An arginine on one helix of a gammaproteobacterial acyl-CoA thioester hydrolase places a positive charge beside a strand rich in hydrophobic side chains. This helix and strand, with the surrounding loops, form the target site for a 90-residue minibinder, which meets it with its second and third helices.

Target sequence: MSAKYFSEQFNPRFNDTDALGHINNTMVPVWFEGARDPVFRWFSPELDTTDWRLILAKIDVSFIDQMYYGKPMEVRTYIGRIGGSSFDVYQELWQNNKCCASGTAVMVHYNYQQQKSVKIPEEVLIQMNQYLHNLKSD

Starting binder: MSLPEALRRRLAELRAEIREGKNPIEKFFAIEFYLQFLRMEFGFALREARAAGEDVSELERIYREAMREYKRIRAEVVREAEEAQRRAAQ

In silico complex, binder last:
């Protein structure tokens, strides 16, 4: 059974200075950040900024292929790794049936009052496993 | 140092880290850590003060100002990222 993913679909805005129709990779982190909310809601259903429960430990993005204006894009959001208290949010940017960028945000479930990482709740682990993308090439 | 002063100082340091980013991508990552401070450390401090029955009006004002500033700075960096996109087309 293939992994589930959250999907955000959009059309990139036209830019009248782009004579080649290309989209520069500088917006990819912006689009990935905007697409993480469904994962955050597993921990903070209201997205309450005064009761936040996830530490962002690391972000990286890889730029794979050229993107173009005038064609729709899709951000696919998976879980890339599950640890005891940490996990990876793994994201892909798709256009024209090609993966054009990918990225990983490493998250830690954290209790600020205790100043320590805490176990991912079992009910969240059940959800996460449905979204687990195998990142290993083998 | 008072709690409001400490939180304002930390917010200023985080804003400086955003300005020091070498390109729009690094600046945007620094913005994500600015938002993390608002969600985690500031949010905790505000919750603790409310639970203690303290007058939180100053903390709430600082929080609202910091959220407005977060949105403004994010918009500036996104515009910078879009401009970098346009320059590549020339």
């Amino acid at each position: 059974m293939s992994a589930k993913y959250f999907s955000e679909q959009f059309n990139p805005r036209f830019n009248d200075t782009d004579a080649l129709g290309h989209i520069n990779n500088t917006m990819v982190p912006v689009w990935f950040e905007g697409a993480r909310d469904p994962v955050f809601r597993w921990f903070s259903p209201e997205l309450d900024t005064t009761d936040w429960r996830l530490i962002l430990a690391k972000i990286d993005v890889s730029f794979i292929d050229q993107m173009y204006y005038g064609k729709p894009m899709e951000v696919r959001t998976y879980i890339g790794r599950i640890g005891g208290s940490s996990f990876d949010v793994y994201q892909e940017l798709w256009q024209n049936n090609k993966c054009c960028a990918s990225g990983t945000a490493v998250m830690v479930h954290y209790n600020y009052q205790q100043q320590k990482s805490v176990k991912i709740p079992e009910e969240v682990l059940i959800q996460m496993n449905q979204y687990l993308h195998n990142l290993k090439s083998d | 140092m008072s709690l409001p002063e400490a939180l304002r100082r930390r917010l200023a340091e985080l804003r400086a880290e955003i300005r020091e980013g070498k390109n729009p991508i690094e600046k945007f990552f620094a913005i994500e850590f600015y938002l993390q401070f608002l969600r985690m450390e500031f949010g905790f401090a505000l919750r603790e003060a409310r639970a203690a029955g303290e007058d939180v009006s100053e903390l709430e004002r600082i929080y609202r100002e910091a959220m407005r500033e977060y949105k403004r700075i994010r918009a500036e960096v996104v515009r910078e990222a879009e401009e970098a996109q346009r320059r590549a087309a020339q």

All structures and outcomes here come from computation, not from measurement. Each trial makes substitutions in the baseline, the best binder so far.

## Trial 1: E32H

Binder E32, on helix 2, forms a salt bridge with that arginine, target R36, and lies against target E33, L56 and I59. For the E32H variant, predicted binding strength shrinks sharply. No reliable pose emerges, but losing the negative charge opposite the arginine is a likely cause.

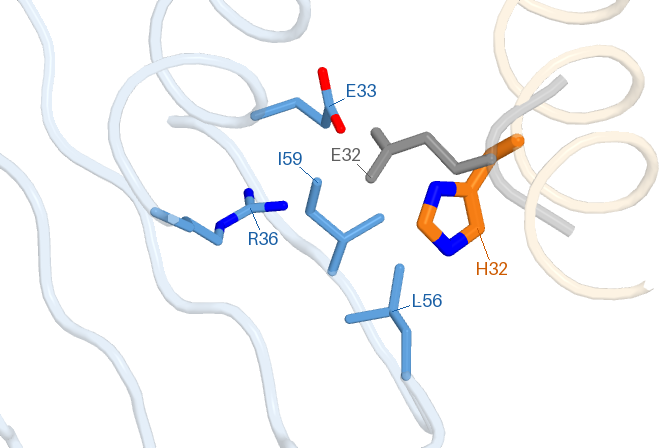
E32H near target E33, R36, L56 and I59, with the old side chain gray, the new one orange and target residues blue. Each close-up shows one of several predicted models, with close polar atoms joined by dashes; the text follows the consensus of the predictions, so the two can differ.

## Trial 2: E48R

E48R reverses the charge of a helix 2 residue that hydrogen-bonds to target Q113. The prediction flags little change in affinity, so the baseline stays. The arginine finds no lasting partner, while binder A88 gains contact with target N24. The original bond appears dispensable.

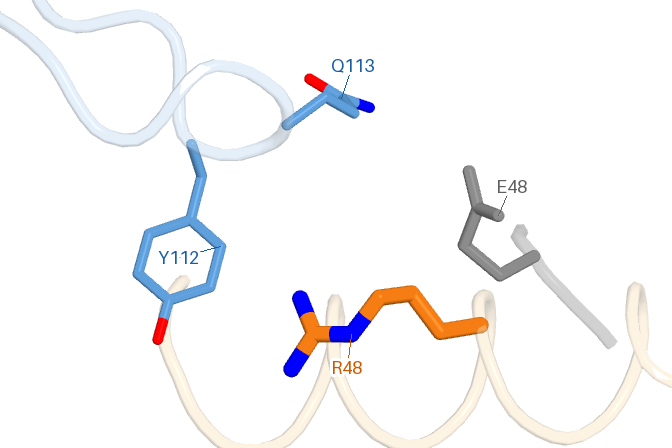
E48R beside target Y112 and Q113.

## Trial 3: F28Y+E32Q+M40Q

On helix 2, binder F28 touches target P29, V30 and E33, binder E32 pairs with target R36, and binder M40 meets target W52 and Y110. Placed in the baseline, F28Y+E32Q+M40Q shifts predicted binding very unfavorably. The pose is uncertain. Removing the charge at position 32 may again matter, but no single substitution can be blamed.

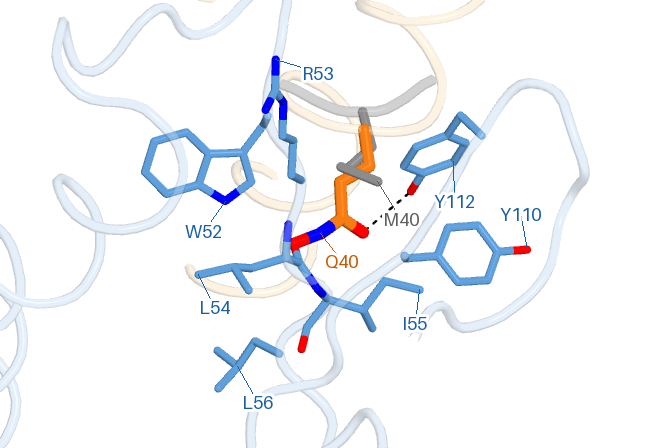
M40Q among target W52 through L56, Y110 and Y112.

## Trial 4: Q36L

Binder Q36, on helix 2, rests against target I55 and hydrogen-bonds to the backbone of target L56. With Q36L, modelled binding strength falls steeply. The binder cannot be placed with confidence. Leucine's side chain forms no hydrogen bonds, so it probably leaves the strand's polar backbone without a partner.

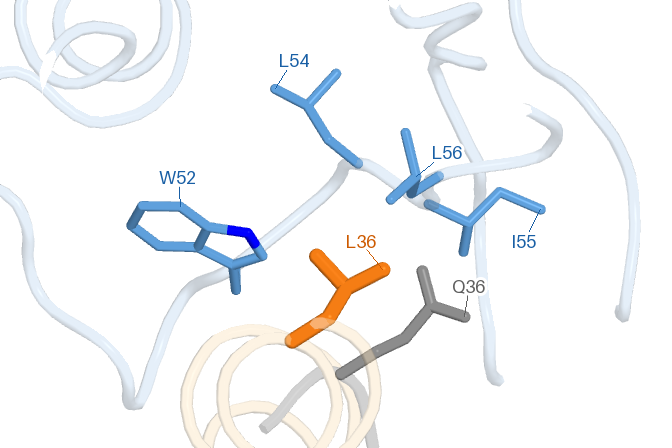
Q36L beside target W52, L54, I55 and L56.

## Trial 5: F28H+M40F+A89Y

This trial revisits binder F28, on the target helix, and M40, by the target tryptophan. It also changes A89 on helix 3, which touches target D18. F28H+M40F+A89Y is flagged for a predicted affinity loss and is dropped. Without a dependable pose, contacts cannot show which substitution is responsible.

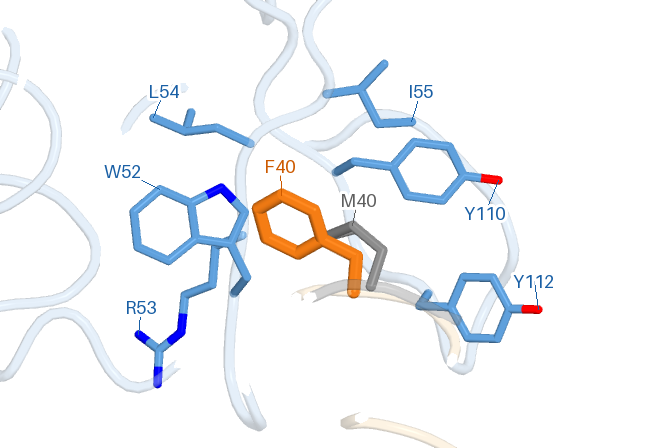
M40F, with the variant overlaid on the earlier pose, near target W52 through I55, Y110 and Y112.

## Trial 6: Q36N

Q36N shortens the side chain facing target I55 and L56 by one carbon. It shifts computed binding very favorably and becomes the baseline. The asparagine hydrogen-bonds to the backbone of both target L54 and L56 and nestles against target I55 and L56, while binder R47 adds packing against target T50. Together with the leucine result, this suggests that the strand favors an amide, and that the shorter one aligns better.

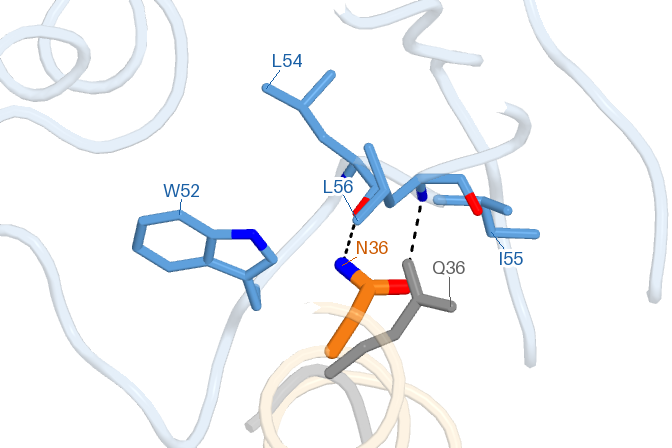
Q36N beside target W52, L54, I55 and L56.

## Trial 7: Q85I

Binder Q85, on helix 3, now leans on target N24. For the Q85I variant, expected binding strength drops greatly. Isoleucine keeps that contact and reaches target T17, but binder V78 loses target M27 and V30, and binder R47 loses its packing against target T50. The branched, nonpolar side chain may change how helix 3 sits.

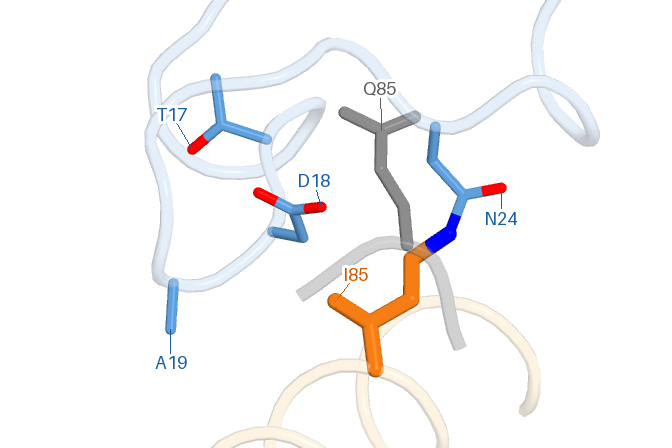
Q85I, with the old binder overlaid on the new pose, near target T17, D18, A19 and N24.

## Trial 8: Y63H

Y63H puts a smaller ring in place of a helix 3 tyrosine that only grazes target T49. The prediction flags an affinity gain, and Y63H joins the baseline. Histidine merely brushes target T49 and T50, and binder R47 loses its hydrogen bond to the backbone of target T50. These contacts do not explain the gain.

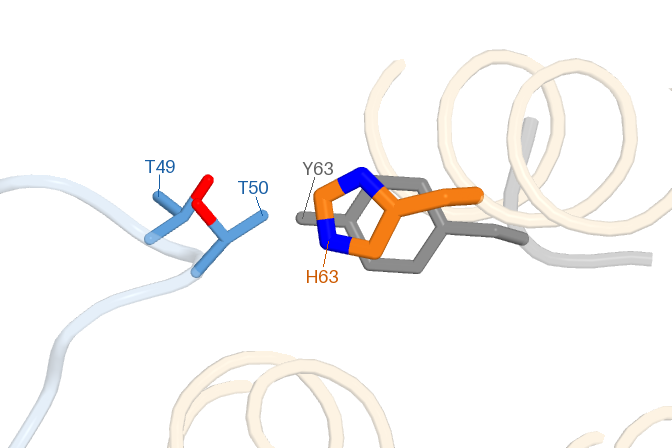
Y63H near target T49 and T50.

## Trial 9: N23D

N23D adds a negative charge at a binder loop position with no persistent target contact. It leaves predicted binding about where it was and is not kept. Aspartate also stays clear of the target, which probably explains the indifference, although binder R47 stops packing against target D51.

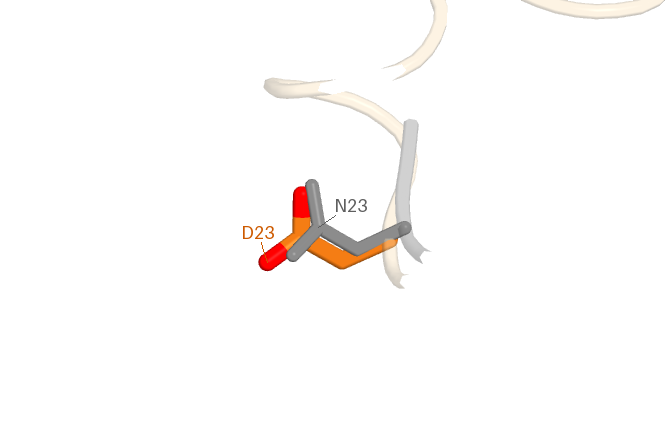
N23D, with no target residue close enough to draw.

## Trial 10: V78A

Binder V78, on helix 3, covers target M27 and V30. With V78A, predicted binding strength shrinks drastically. Alanine holds neither residue. Despite some new contacts along helix 2, the salt bridge from binder R74 to target E33 disappears, as does the hydrogen bond from the binder's A81 backbone to target T26. Valine's bulk seems to position the helix for these polar interactions.

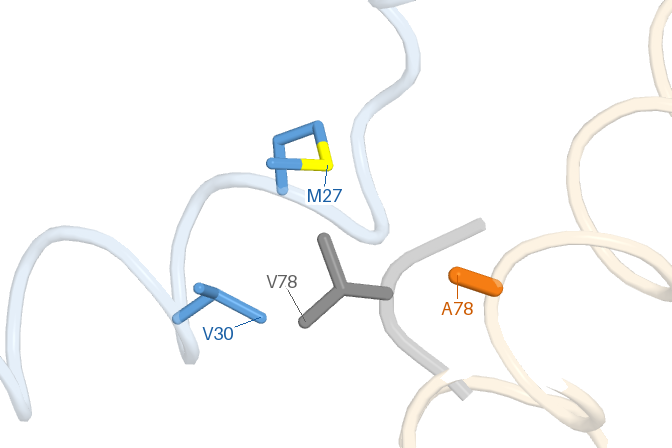
V78A opposite target M27 and V30.

## Trial 11: M40I

In this baseline, binder M40 reaches target W52, R53, L54, I55, Y110 and Y112. M40I draws a flag for lower computed affinity and is set aside. Isoleucine loses target W52 and Y112. Both side chains are hydrophobic, so the likely difference is methionine's length and flexibility.

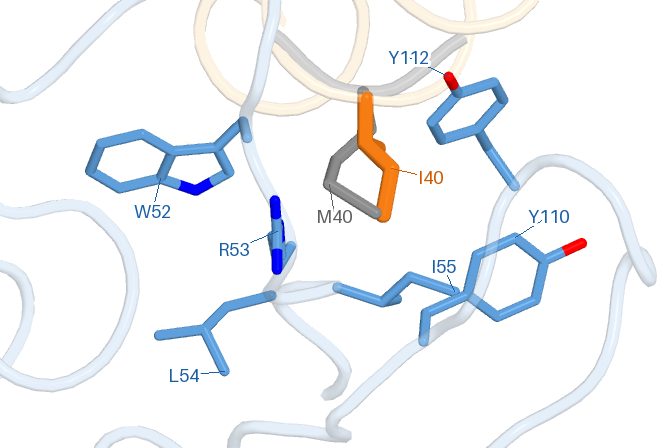
M40I among target W52 through I55, Y110 and Y112.

## Trial 12: I31L+G43T+F44Y

On helix 2, binder I31 has no stable target contact, G43 skims target T49 and T50, and binder F44 lies against target Y112 and Q113. I31L+G43T+F44Y shifts modelled binding favorably, and all three enter the baseline.

The leucine remains out of contact, the threonine settles against target T50, and the tyrosine retains only target Y112. Binder P24, F29 and F33 gain target T26, D60 and K58, respectively, while binder R47 gives up some packing. Helix 2 may sit more snugly, though the credit cannot be divided among the substitutions.

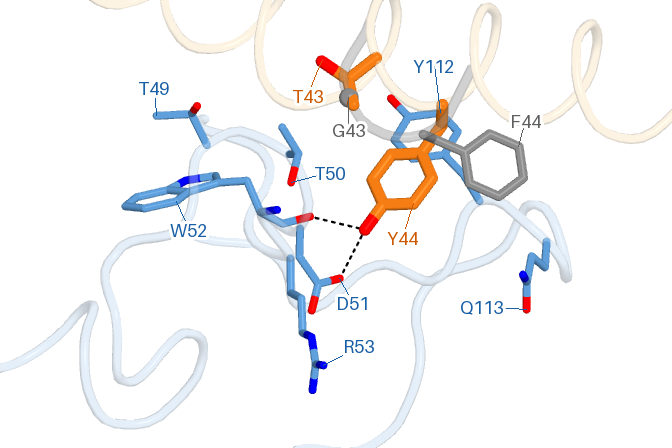
F44Y and G43T near target T49 through R53, Y112 and Q113.

## Trial 13: M40I

M40I returns in the updated baseline, where the methionine touches target W52 through I55 and Y112. Predicted binding strength falls by a large margin. Isoleucine keeps target W52 this time but misses target I55 and Y112, and distant contacts with target T26 and N15 are also lost. In both backgrounds, the shorter, branched chain appears unable to span this patch.

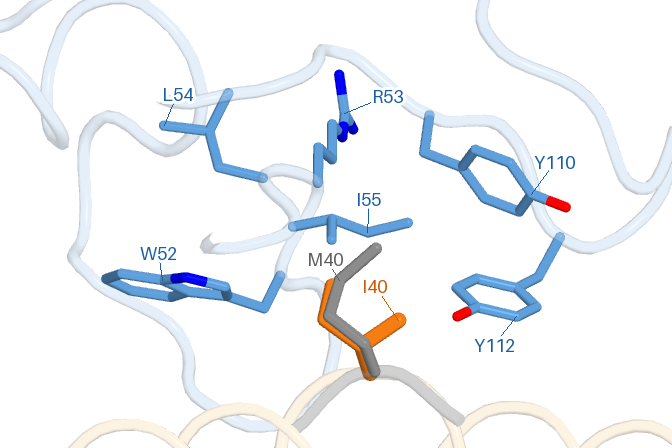
M40I beside target W52 through I55, Y110 and Y112.

## Trial 14: F33L

Binder F33, on helix 2, lies along target L56, A57 and K58. F33L is flagged for a loss of predicted affinity, so phenylalanine stays. Leucine touches only target L56, suggesting that a broad, flat ring covers the strand better.

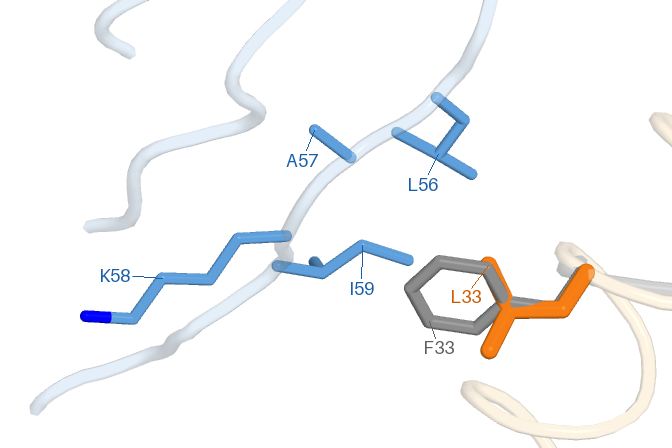
F33L along target L56, A57, K58 and I59.

## Trial 15: F28L

F28L replaces the binder ring resting on target P29, V30 and E33. It moves expected binding strongly in the unfavorable direction. Leucine trades target E33 for T26. Binder V78 loses target V30, binder A81 loses its backbone hydrogen bond, and binder E82 comes near the like-charged target D16. The ring may help set the orientation of both helices.

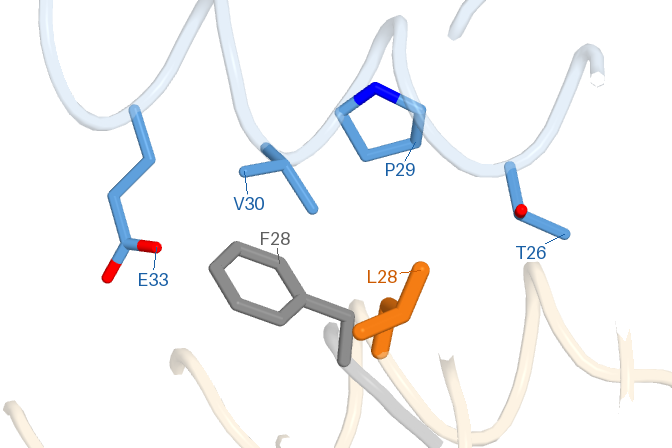
F28L near target T26, P29, V30 and E33.

## Trial 16: R86N

Binder R86, near the end of helix 3, touches target N15. For the R86N variant, computed binding strength persists, and the baseline is unchanged. Asparagine hydrogen-bonds to target Y69 instead, perhaps an even trade at the edge of the interface.

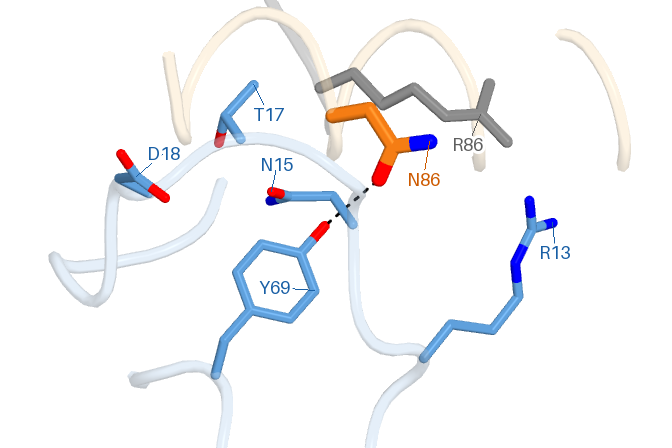
R86N among target R13, N15, T17, D18 and Y69.

## Trial 17: E32L

E32L puts a nonpolar side chain where glutamate pairs with target R36 and contacts target E33 and I59. The prediction flags a large affinity loss. Leucine touches only target E33, and binder F33 loses target K58. As in the histidine and glutamine variants, the missing negative charge is a plausible reason.

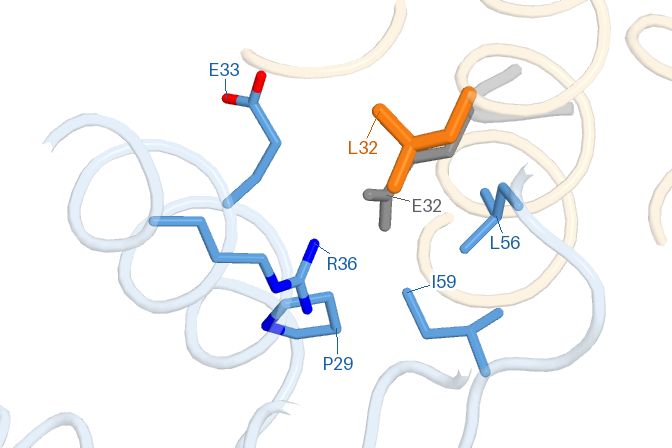
E32L near target P29, E33, R36, L56 and I59.

## What the target favors

The best design carries I31L+Q36N+G43T+F44Y+Y63H and is predicted to bind far better than the starting binder.

Final binder: MSLPEALRRRLAELRAEIREGKNPIEKFFALEFYLNFLRMEFTYALREARAAGEDVSELERIHREAMREYKRIRAEVVREAEEAQRRAAQ

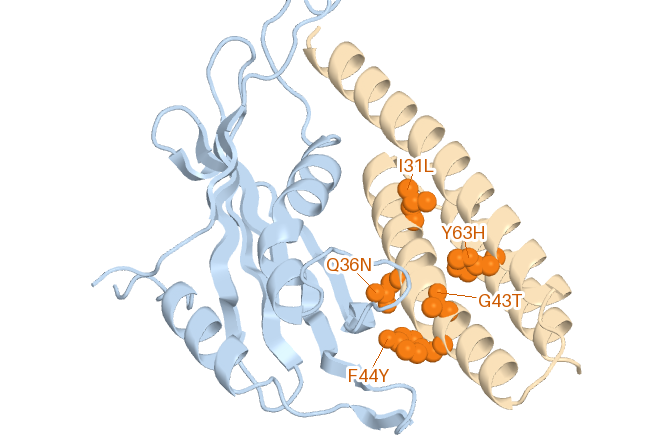
The final complex, with the target pale blue, the binder pale orange and side chains that differ from the start as orange spheres.

On binder helix 2, the predictions favor a short amide at position 36 to bond with the backbone of target L54 and L56, and a negative charge at 32 to meet target R36. They prefer phenylalanine at 28 against the target helix and at 33 along the strand, and a long, flexible methionine at 40 to reach from target W52 to Y112. On helix 3, they favor enough nonpolar bulk at 78 to cover target M27 and V30, and glutamine over isoleucine at 85. Binder H63 helps for unclear reasons, while binder L31, T43 and Y44 are supported only as a group.

The substitutions tried at binder positions 23, 48 and 86 make little predicted difference. The changes to avoid are removing the charge at 32 or the amide at 36, trading either ring for leucine, putting isoleucine at 40 or 85, and shrinking the side chain at 78.